# Minibinder swaps against an ANTAR domain-containing protein

The target was an ANTAR domain-containing protein from Myxococcia.

Target sequence: MTPSDPEKTYDRELGVVEALTAVAQQCPHAGIRSHAETALARLAEGGPEVLPQQAFLVLSTIAGWRGERAQQVKRSLRAFLDKHGGAART

Starting binder: SSEPLQFAIRFEDENGNVTRRGVLRLPDGNYYLSKGEKDDDDWDIGVKPAKDEKELEEFLKSMEKMIEKMSPKEREKELKKLKEFKEELNQ

Modelled complex:
């Protein structure tokens, strides 16, 4: 269901980098924002193969982040892990 | 500074069940133990701070046991990462 908020819908599944960026910019906990910034830096250094582990670690830290944006991000990171945590081997 | 320090692994068993484990240091100076397991319905993912160095060491040892079950190529790669993490941890 698309929310009627004039800014955006929270139903869209975000790409993993987009989701990590949302954590870095919007999570209310400064330590977690810093951790997400580090994840993005590790991506820049190591390329996309680092993303499953970075997504897992960031997802594990944001359990207490609430709201529609937080849920969108959590669903998106989880979807990435489902797709690339197992399927990438095929 | 207290830049994040991290180590994480992924293990998939014969039935396709996926286990993830991780350790990370956050800017508050604490070490956090992350667990993720996926089976039927959902990822069961959580994090808790390590109570002390013993709990952290026990958690790392459990991760090492999982690494020993990996294929030889993955095992070598993950053991190297673990060694690097432990060296940084002891600083």
């Amino acid at each position: 269901m698309t929310p009627s908020d004039p800014e955006k819908t929270y139903d869209r599944e975000l790409g993993v980098v987009e989701a990590l960026t949302a954590v870095a910019q919007q999570c209310p906990h400064a330590g977690i924002r810093s951790h997400a910034e580090t994840a993005l830096a590790r991506l820049a250094e190591g390329g996309p193969e680092v993303l499953p582990q970075q997504a897992f670690l960031v997802l594990s830290t944001i359990a207490g982040w609430r709201g529609e944006r937080a849920q969108q991000v959590k669903r998106s990171l989880r979807a990435f892990l489902d797709k690339h945590g197992g399927a990438a081997r095929t | 500074s207290s830049e994040p320090l991290q180590f994480a692994i992924r293990f998939e068993d014969e039935n396709g069940n996926v286990t993830r484990r991780g350790v990370l240091r956050l800017p508050d100076g604490n070490y956090y133990l992350s667990k993720g397991e996926k089976d039927d319905d959902d990822w069961d993912i959580g994090v808790k701070p390590a109570k002390d160095e013993k709990e952290l060491e026990e958690f790392l040892k459990s991760m090492e046991k999982m690494i020993e079950k990996m294929s030889p190529k993955e095992r070598e790669k993950e053991l190297k990462k673990l060694k690097e993490f432990k060296e940084e941890l002891n600083q």

All structures and outcomes here were computed, and no affinity was measured.

## Round 1: R20E/L24N

On the binder's second strand, R20 lay against target P52 and F56, and L24 against target H35, L57 and T61. The model suggested that R20E/L24N hindered recognition of the target.

E20 kept only F56, while N24 hydrogen-bonded to H35 and kept L57 but left T61. The binder shifted, and its A8 lost a backbone hydrogen bond to target Q53. Shorter, polar side chains probably covered these largely nonpolar patches less well.

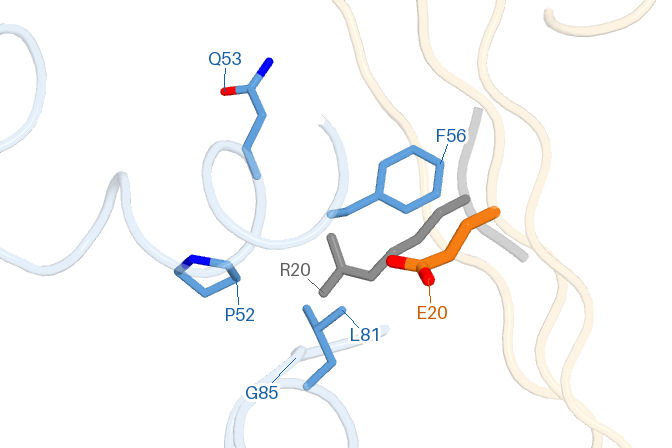
R20E near target P52, Q53, F56, L81 and G85, with the old side chain gray, the new one orange and target residues blue. Each close-up shows one of several predicted models, with close polar atoms joined by dashes; the discussion ignores those that don't recur across predictions.

## Round 2: R20W/I45R

Binder R20 rested on target P52 and F56, and I45, on the fourth strand, on target L59 and S60. Together the swaps greatly weakened predicted binding.

W20 spread over P52, Q53, F56, L81 and G85, but R45 found no steady partner, and binder K38 lost its salt bridge to target D82. Putting a charge where isoleucine had met leucine may have outweighed the ring's wider coverage.

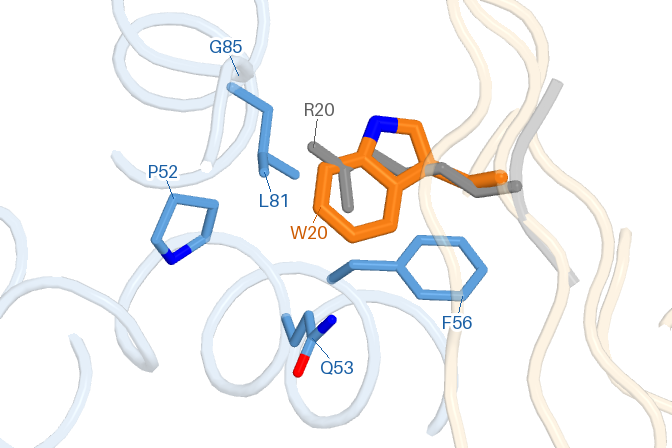
R20W with target P52, Q53, F56, L81 and G85.

## Round 3: R21Y/E78L

Binder R21, on the second strand, only grazed target F56, and E78, in the second helix, had no steady target contact. Predicted affinity fell sharply with R21Y/E78L.

Y21 still just brushed F56, and L78 stayed clear of the target. The contacts did not explain the loss.

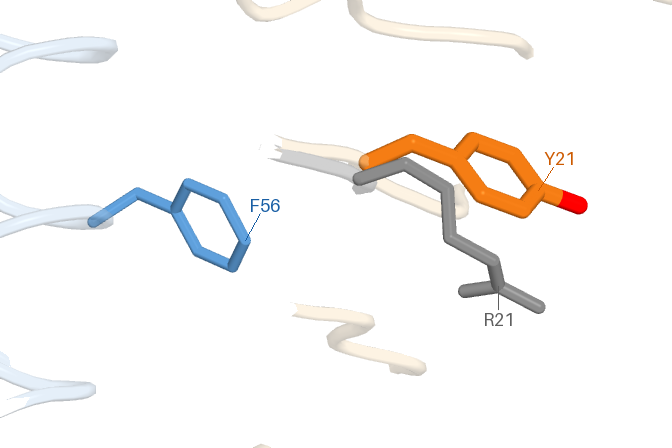
R21Y beside target F56.

## Round 4: D42I/E78N

Neither D42, on the binder's fourth strand, nor its helical E78 touched the target consistently. There was reason to expect much weaker binding from D42I/E78N.

The model could not place this variant confidently. With no direct contact at stake, an effect on the binder's own structure was possible but unproven.

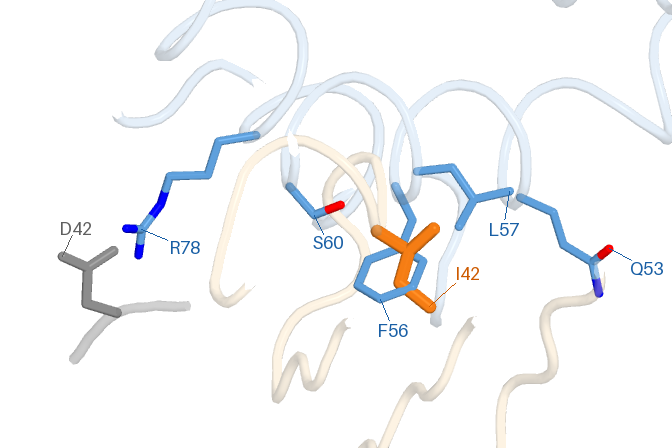
D42I, laid onto the baseline pose, with target Q53, F56, L57, S60 and R78.

## Round 5: S34P/K35G

On the binder's third strand, S34 lay on target F56 and hydrogen-bonded to target S60, while K35 skimmed F56. The S34P/K35G variant was dropped as a poorer predicted binder.

The pose moved, leaving P34 against target T90 and G35 just within reach of it, and the salt bridge from binder K38 to target D82 broke. Proline lacks serine's hydroxyl, and both proline and glycine tend to destabilize strands, so either could have contributed.

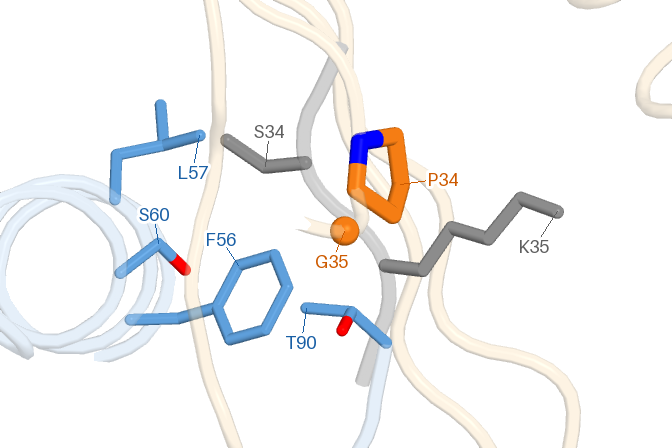
S34P/K35G with target F56, L57, S60 and T90.

## Round 6: G22A/D42E

Binder G22, on the second strand, was in marginal contact with target F56 and L57, and D42 had no steady partner. For G22A/D42E, the computed binding call was much weaker than the baseline.

No reliable pose emerged. Even a methyl group at position 22 might have crowded F56 and L57, although D42E could also have been responsible.

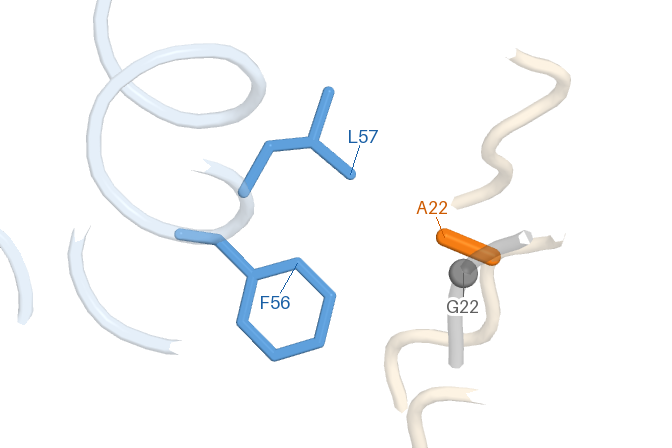
G22A next to target F56 and L57.

## Round 7: R21E/E74V

Binder R21 brushed target F56, and E74, in the second helix, made no lasting target contact. The model suggested that R21E/E74V impaired recognition.

Contacts at both positions stayed much the same. Elsewhere, binder P4 and R10 gained target H35 and G86 respectively, while the A8 hydrogen bond to target Q53 and the K38 salt bridge to target D82 disappeared. Any effect of the swaps seemed indirect.

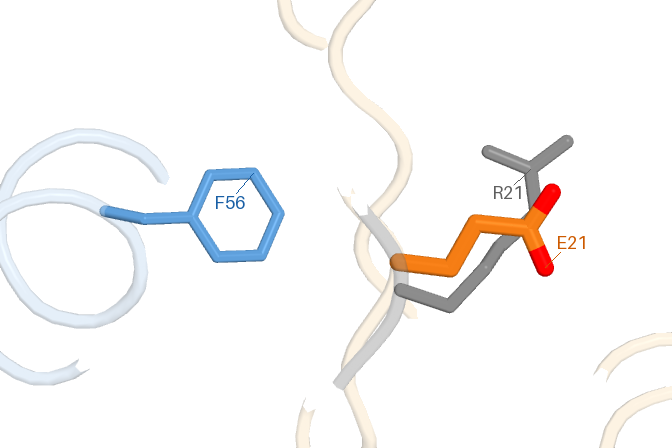
R21E beside target F56.

## Round 8: L24M/K35H

Binder L24 sat against target H35, L57 and T61, and binder K35 lightly touched target F56. This pair strengthened predicted binding and became the baseline.

M24 kept the same partners, and the binder's new H35 still only grazed F56. Flexible, nonpolar methionine may have fitted the patch more closely, but the contacts did not reveal which swap helped.

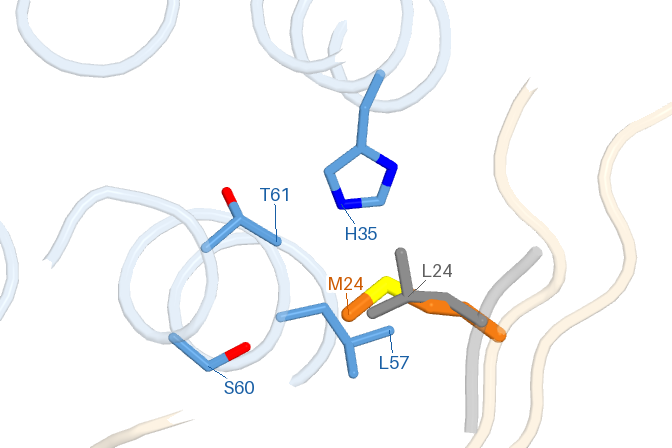
L24M with target H35, L57, S60 and T61.

## Round 9: Q6E/A8E

On the binder's first strand, Q6 lay against target R42 and L57 and hydrogen-bonded to target Q54, while A8 rested on L57. Predicted affinity was far lower with Q6E/A8E.

E6 formed a salt bridge with R42 and hydrogen bonds to target H35 and Q54, but the pose shifted. E8 lay against target Q53, F56 and L57, where a larger, charged side chain probably cost more than the salt bridge returned.

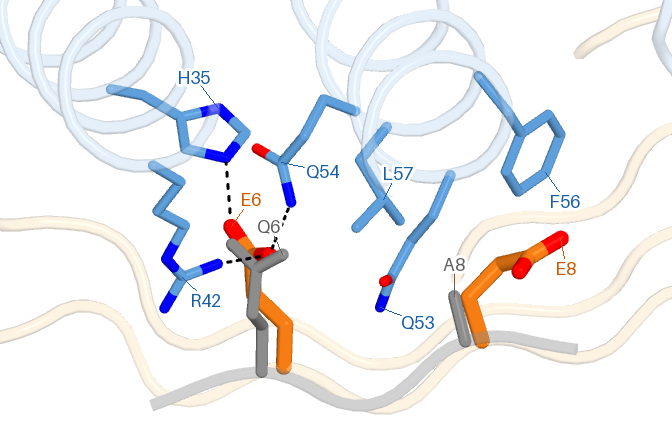
Q6E/A8E with target H35, R42, Q53, Q54, F56 and L57.

## Round 10: A8L/E12S

Binder A8 touched target L57, and E12, further along the first strand, had no regular target partner. A8L/E12S was expected to make binding much weaker.

The complex could not be modelled with confidence. Leucine suits L57 chemically, so lack of room at position 8 was a plausible cause, though E12S was not ruled out.

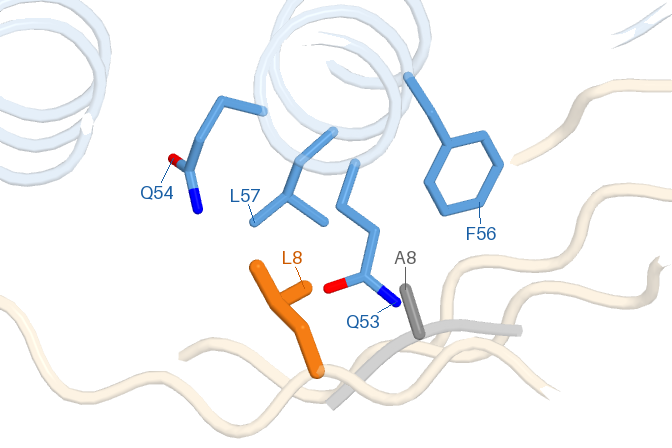
A8L near target Q53, Q54, F56 and L57.

## Round 11: R10S/G46T

Binder R10, on the first strand, hydrogen-bonded to the backbone of target G85 and lay along G85 and G86. Binder G46, on the fourth strand, just reached target S60. The R10S/G46T variant was predicted to bind worse and was set aside.

S10 merely skimmed the target's G85–A87 stretch, and T46 had no steady contact. Serine was probably too short to hold that loop, and a new salt bridge from binder D42 to target R78 did not compensate.

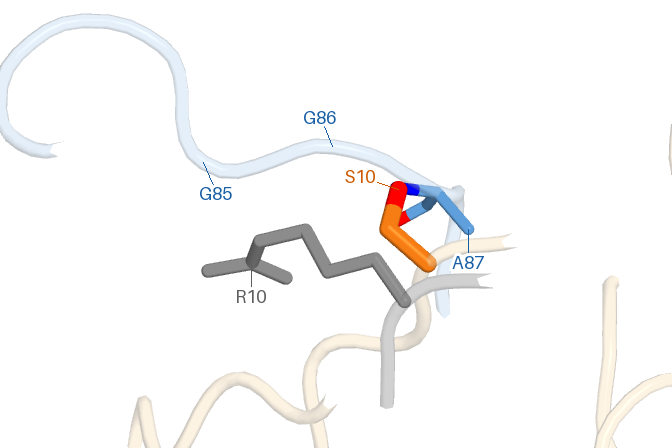
R10S with target G85, G86 and A87.

## Round 12: A8H/G22L

Binder A8 rested on target L57, and G22 grazed both target F56 and L57. The computed call for A8H/G22L was a large loss against the baseline.

The model settled on no convincing pose. Both swaps added bulk facing the same target helix and may have held the binder's sheet away from it.

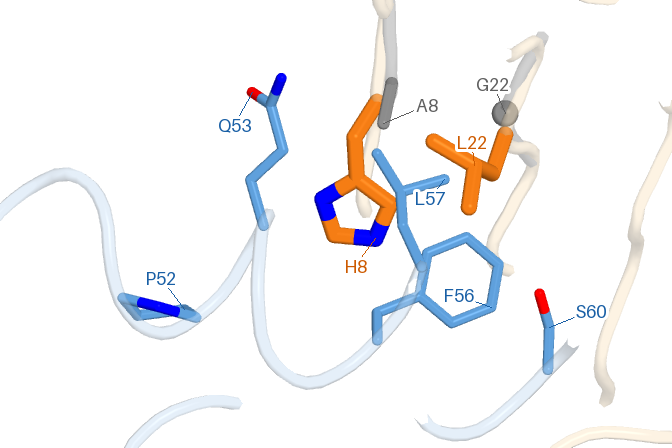
A8H/G22L, laid onto the baseline pose, with target P52, Q53, F56, L57 and S60.

## Round 13: A8F/M24F

Binder A8 and M24 both touched target L57, with M24 also covering target H35 and T61. The model suggested that A8F/M24F severely hindered recognition.

The variant had no dependable placement. Rigid rings probably overfilled the space around L57, but the part played by F24 could not be separated from that of F8.

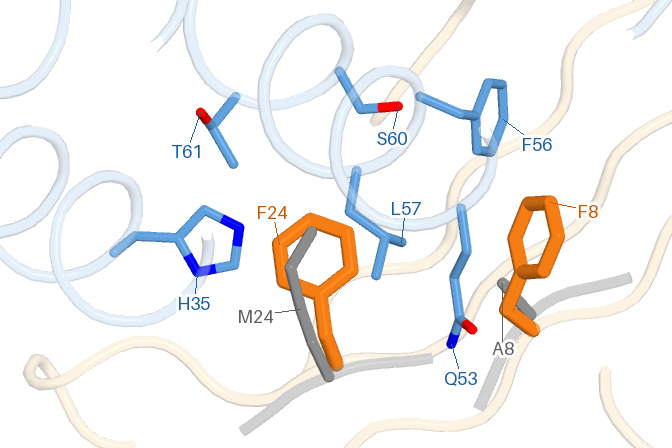
A8F/M24F with target H35, Q53, F56, L57, S60 and T61.

## Round 14: G22R/V47I

Binder G22 lay at the edge of contact with target F56 and L57, and V47, on the fourth strand, sat on target S60. These swaps greatly weakened predicted binding.

The pose was again uncertain. V47I added little bulk, whereas arginine followed alanine and leucine at position 22 in yielding no confident complex, suggesting that the site had room only for glycine.

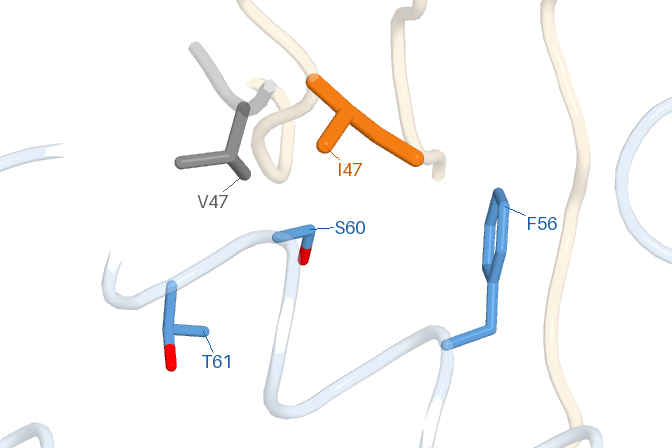
V47I with target F56, S60 and T61.

## Round 15: K38E/D41Y

Binder K38, on the third strand, formed a salt bridge with target D82, and D41, in a loop, had no steady target contact. Predicted affinity declined with K38E/D41Y.

E38 placed a negative charge close to D82, while Y41 found no partner. Turning attraction into repulsion was the likeliest cause.

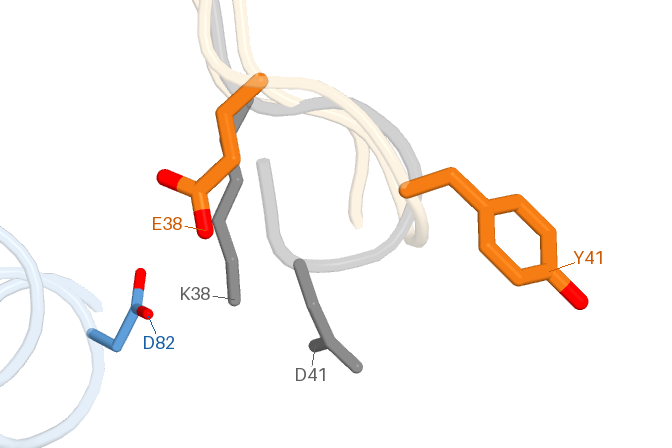
K38E/D41Y with target D82.

## Round 16: R20L/R21F

In the baseline, binder R20 lay on target F56 and R21 brushed it. There was reason to expect far weaker binding from R20L/R21F.

L20 and F21 made much the same contacts, with small rearrangements of binder R10 and W43 around the target's L81–A87 stretch. Greater hydrophobicity brought no wider coverage, and the contacts left the size of the loss unexplained.

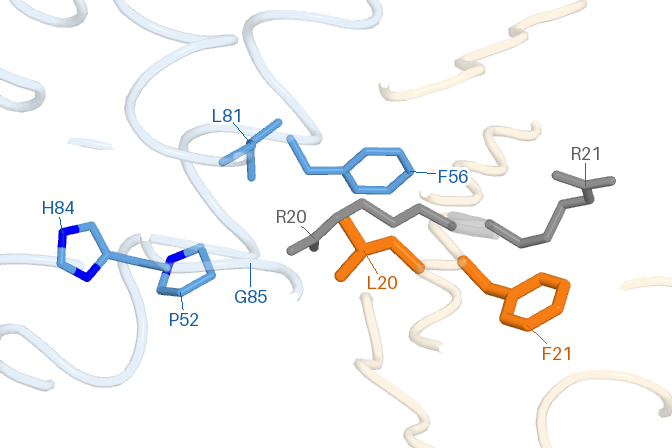
R20L/R21F with target P52, F56, L81, H84 and G85.

## Round 17: L26G/L56Y

Binder L26, on the second strand, leaned on target H35, while binder L56, in the first helix, had no steady target contact. The L26G/L56Y variant was dropped as a much poorer predicted binder.

No trustworthy pose was found. Glycine removed the side chain that had met H35, and tyrosine might have disturbed the binder's own packing.

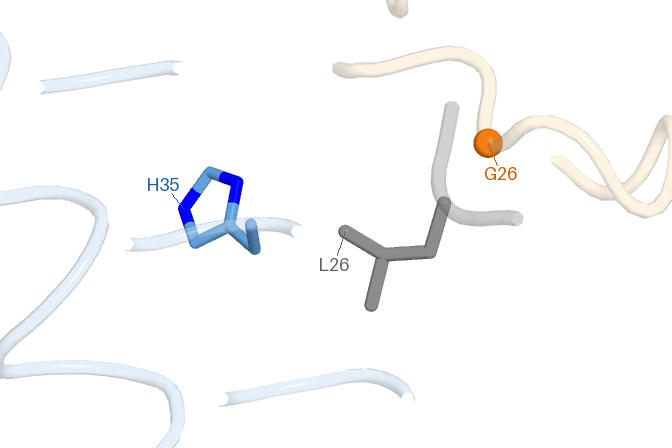
L26G, laid onto the baseline pose, beside target H35.

## Round 18: E12L/R21N

Binder E12 had no lasting target partner, and R21 only skimmed target F56. For E12L/R21N, computed binding was far below the baseline.

The model could not position the variant reliably, and such sparse contacts offered no explanation. Every variant replacing R21 had fared worse, hinting at a role within the binder, though each carried another swap.

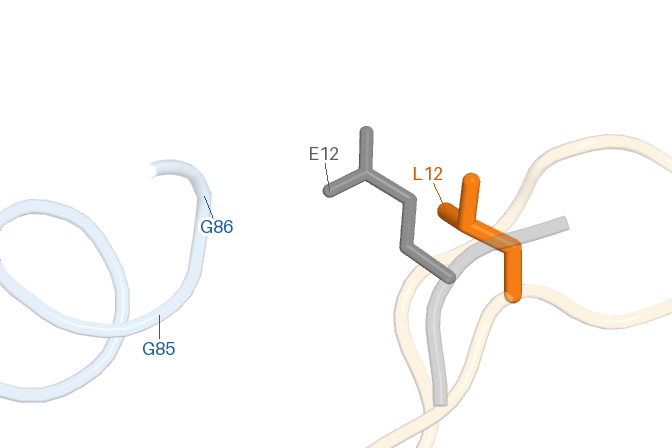
E12L, laid onto the baseline pose, near target G85 and G86.

## Round 19: Q6N/R20Y

Binder Q6 touched target R42 and L57 and hydrogen-bonded to target Q54, while R20 rested on target F56. The model suggested that Q6N/R20Y enhanced recognition, and it became the baseline.

N6 kept those contacts and added hydrogen bonds to target H35 and R42. Y20 covered target P52, Q53, F56 and L81, and binder K77 gained a salt bridge to target E49. A compact amide plausibly suited the polar cluster, and a ring the largely nonpolar patch. Neither swap was isolated, however, and broad coverage by W20 had not been enough alongside I45R.

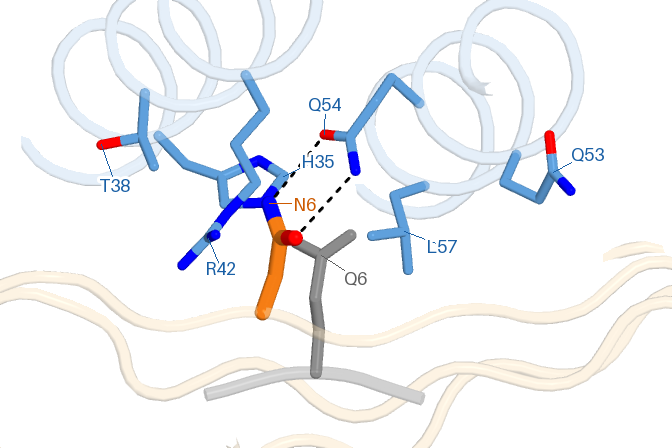
Q6N with target H35, T38, R42, Q53, Q54 and L57.

## The best design

The best design carried Q6N/R20Y/L24M/K35H. It was predicted to bind far better than the start, with a confidently modelled interface.

Final binder: SSEPLNFAIRFEDENGNVTYRGVMRLPDGNYYLSHGEKDDDDWDIGVKPAKDEKELEEFLKSMEKMIEKMSPKEREKELKKLKEFKEELNQ

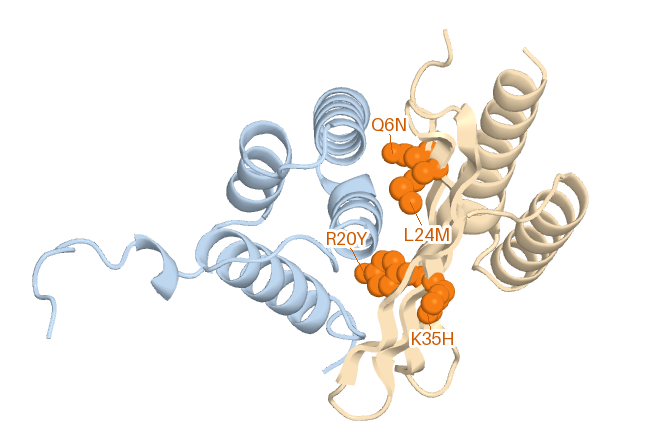
The final complex, with the target pale blue, the binder pale orange and side chains that differ from the start shown as orange spheres.

## What the target wants

The predictions favored a binder sheet lying closely over the target helix that carries Q53, F56, L57 and S60. Because swaps came in pairs, the preferences at single positions are inferences.

At the center, they favored small residues at binder positions 8 and 22, alanine and glycine, since every enlargement accompanied a large loss. Around these sat nonpolar side chains: M24 on target H35, L57 and T61, L26 on target H35, I45 on target F56, L59 and S60, and V47 on S60. Tyrosine at binder position 20 covered the target's P52, F56 and L81 patch.

Polar contacts completed the favored interface. Binder N6 bonded to target H35, R42 and Q54, binder S34 to target S60, and the long R10 to the target backbone around H84 and G85. Binder K38 and W43 both engaged target D82.

The predictions argued against bulk at binder positions 8 and 22, charge at 8 or 45, an acid facing target D82, and proline or glycine in place of contacting strand residues. They also gave no support for replacing binder E12, R21, D42 or E78, even though these had little or no contact with the target.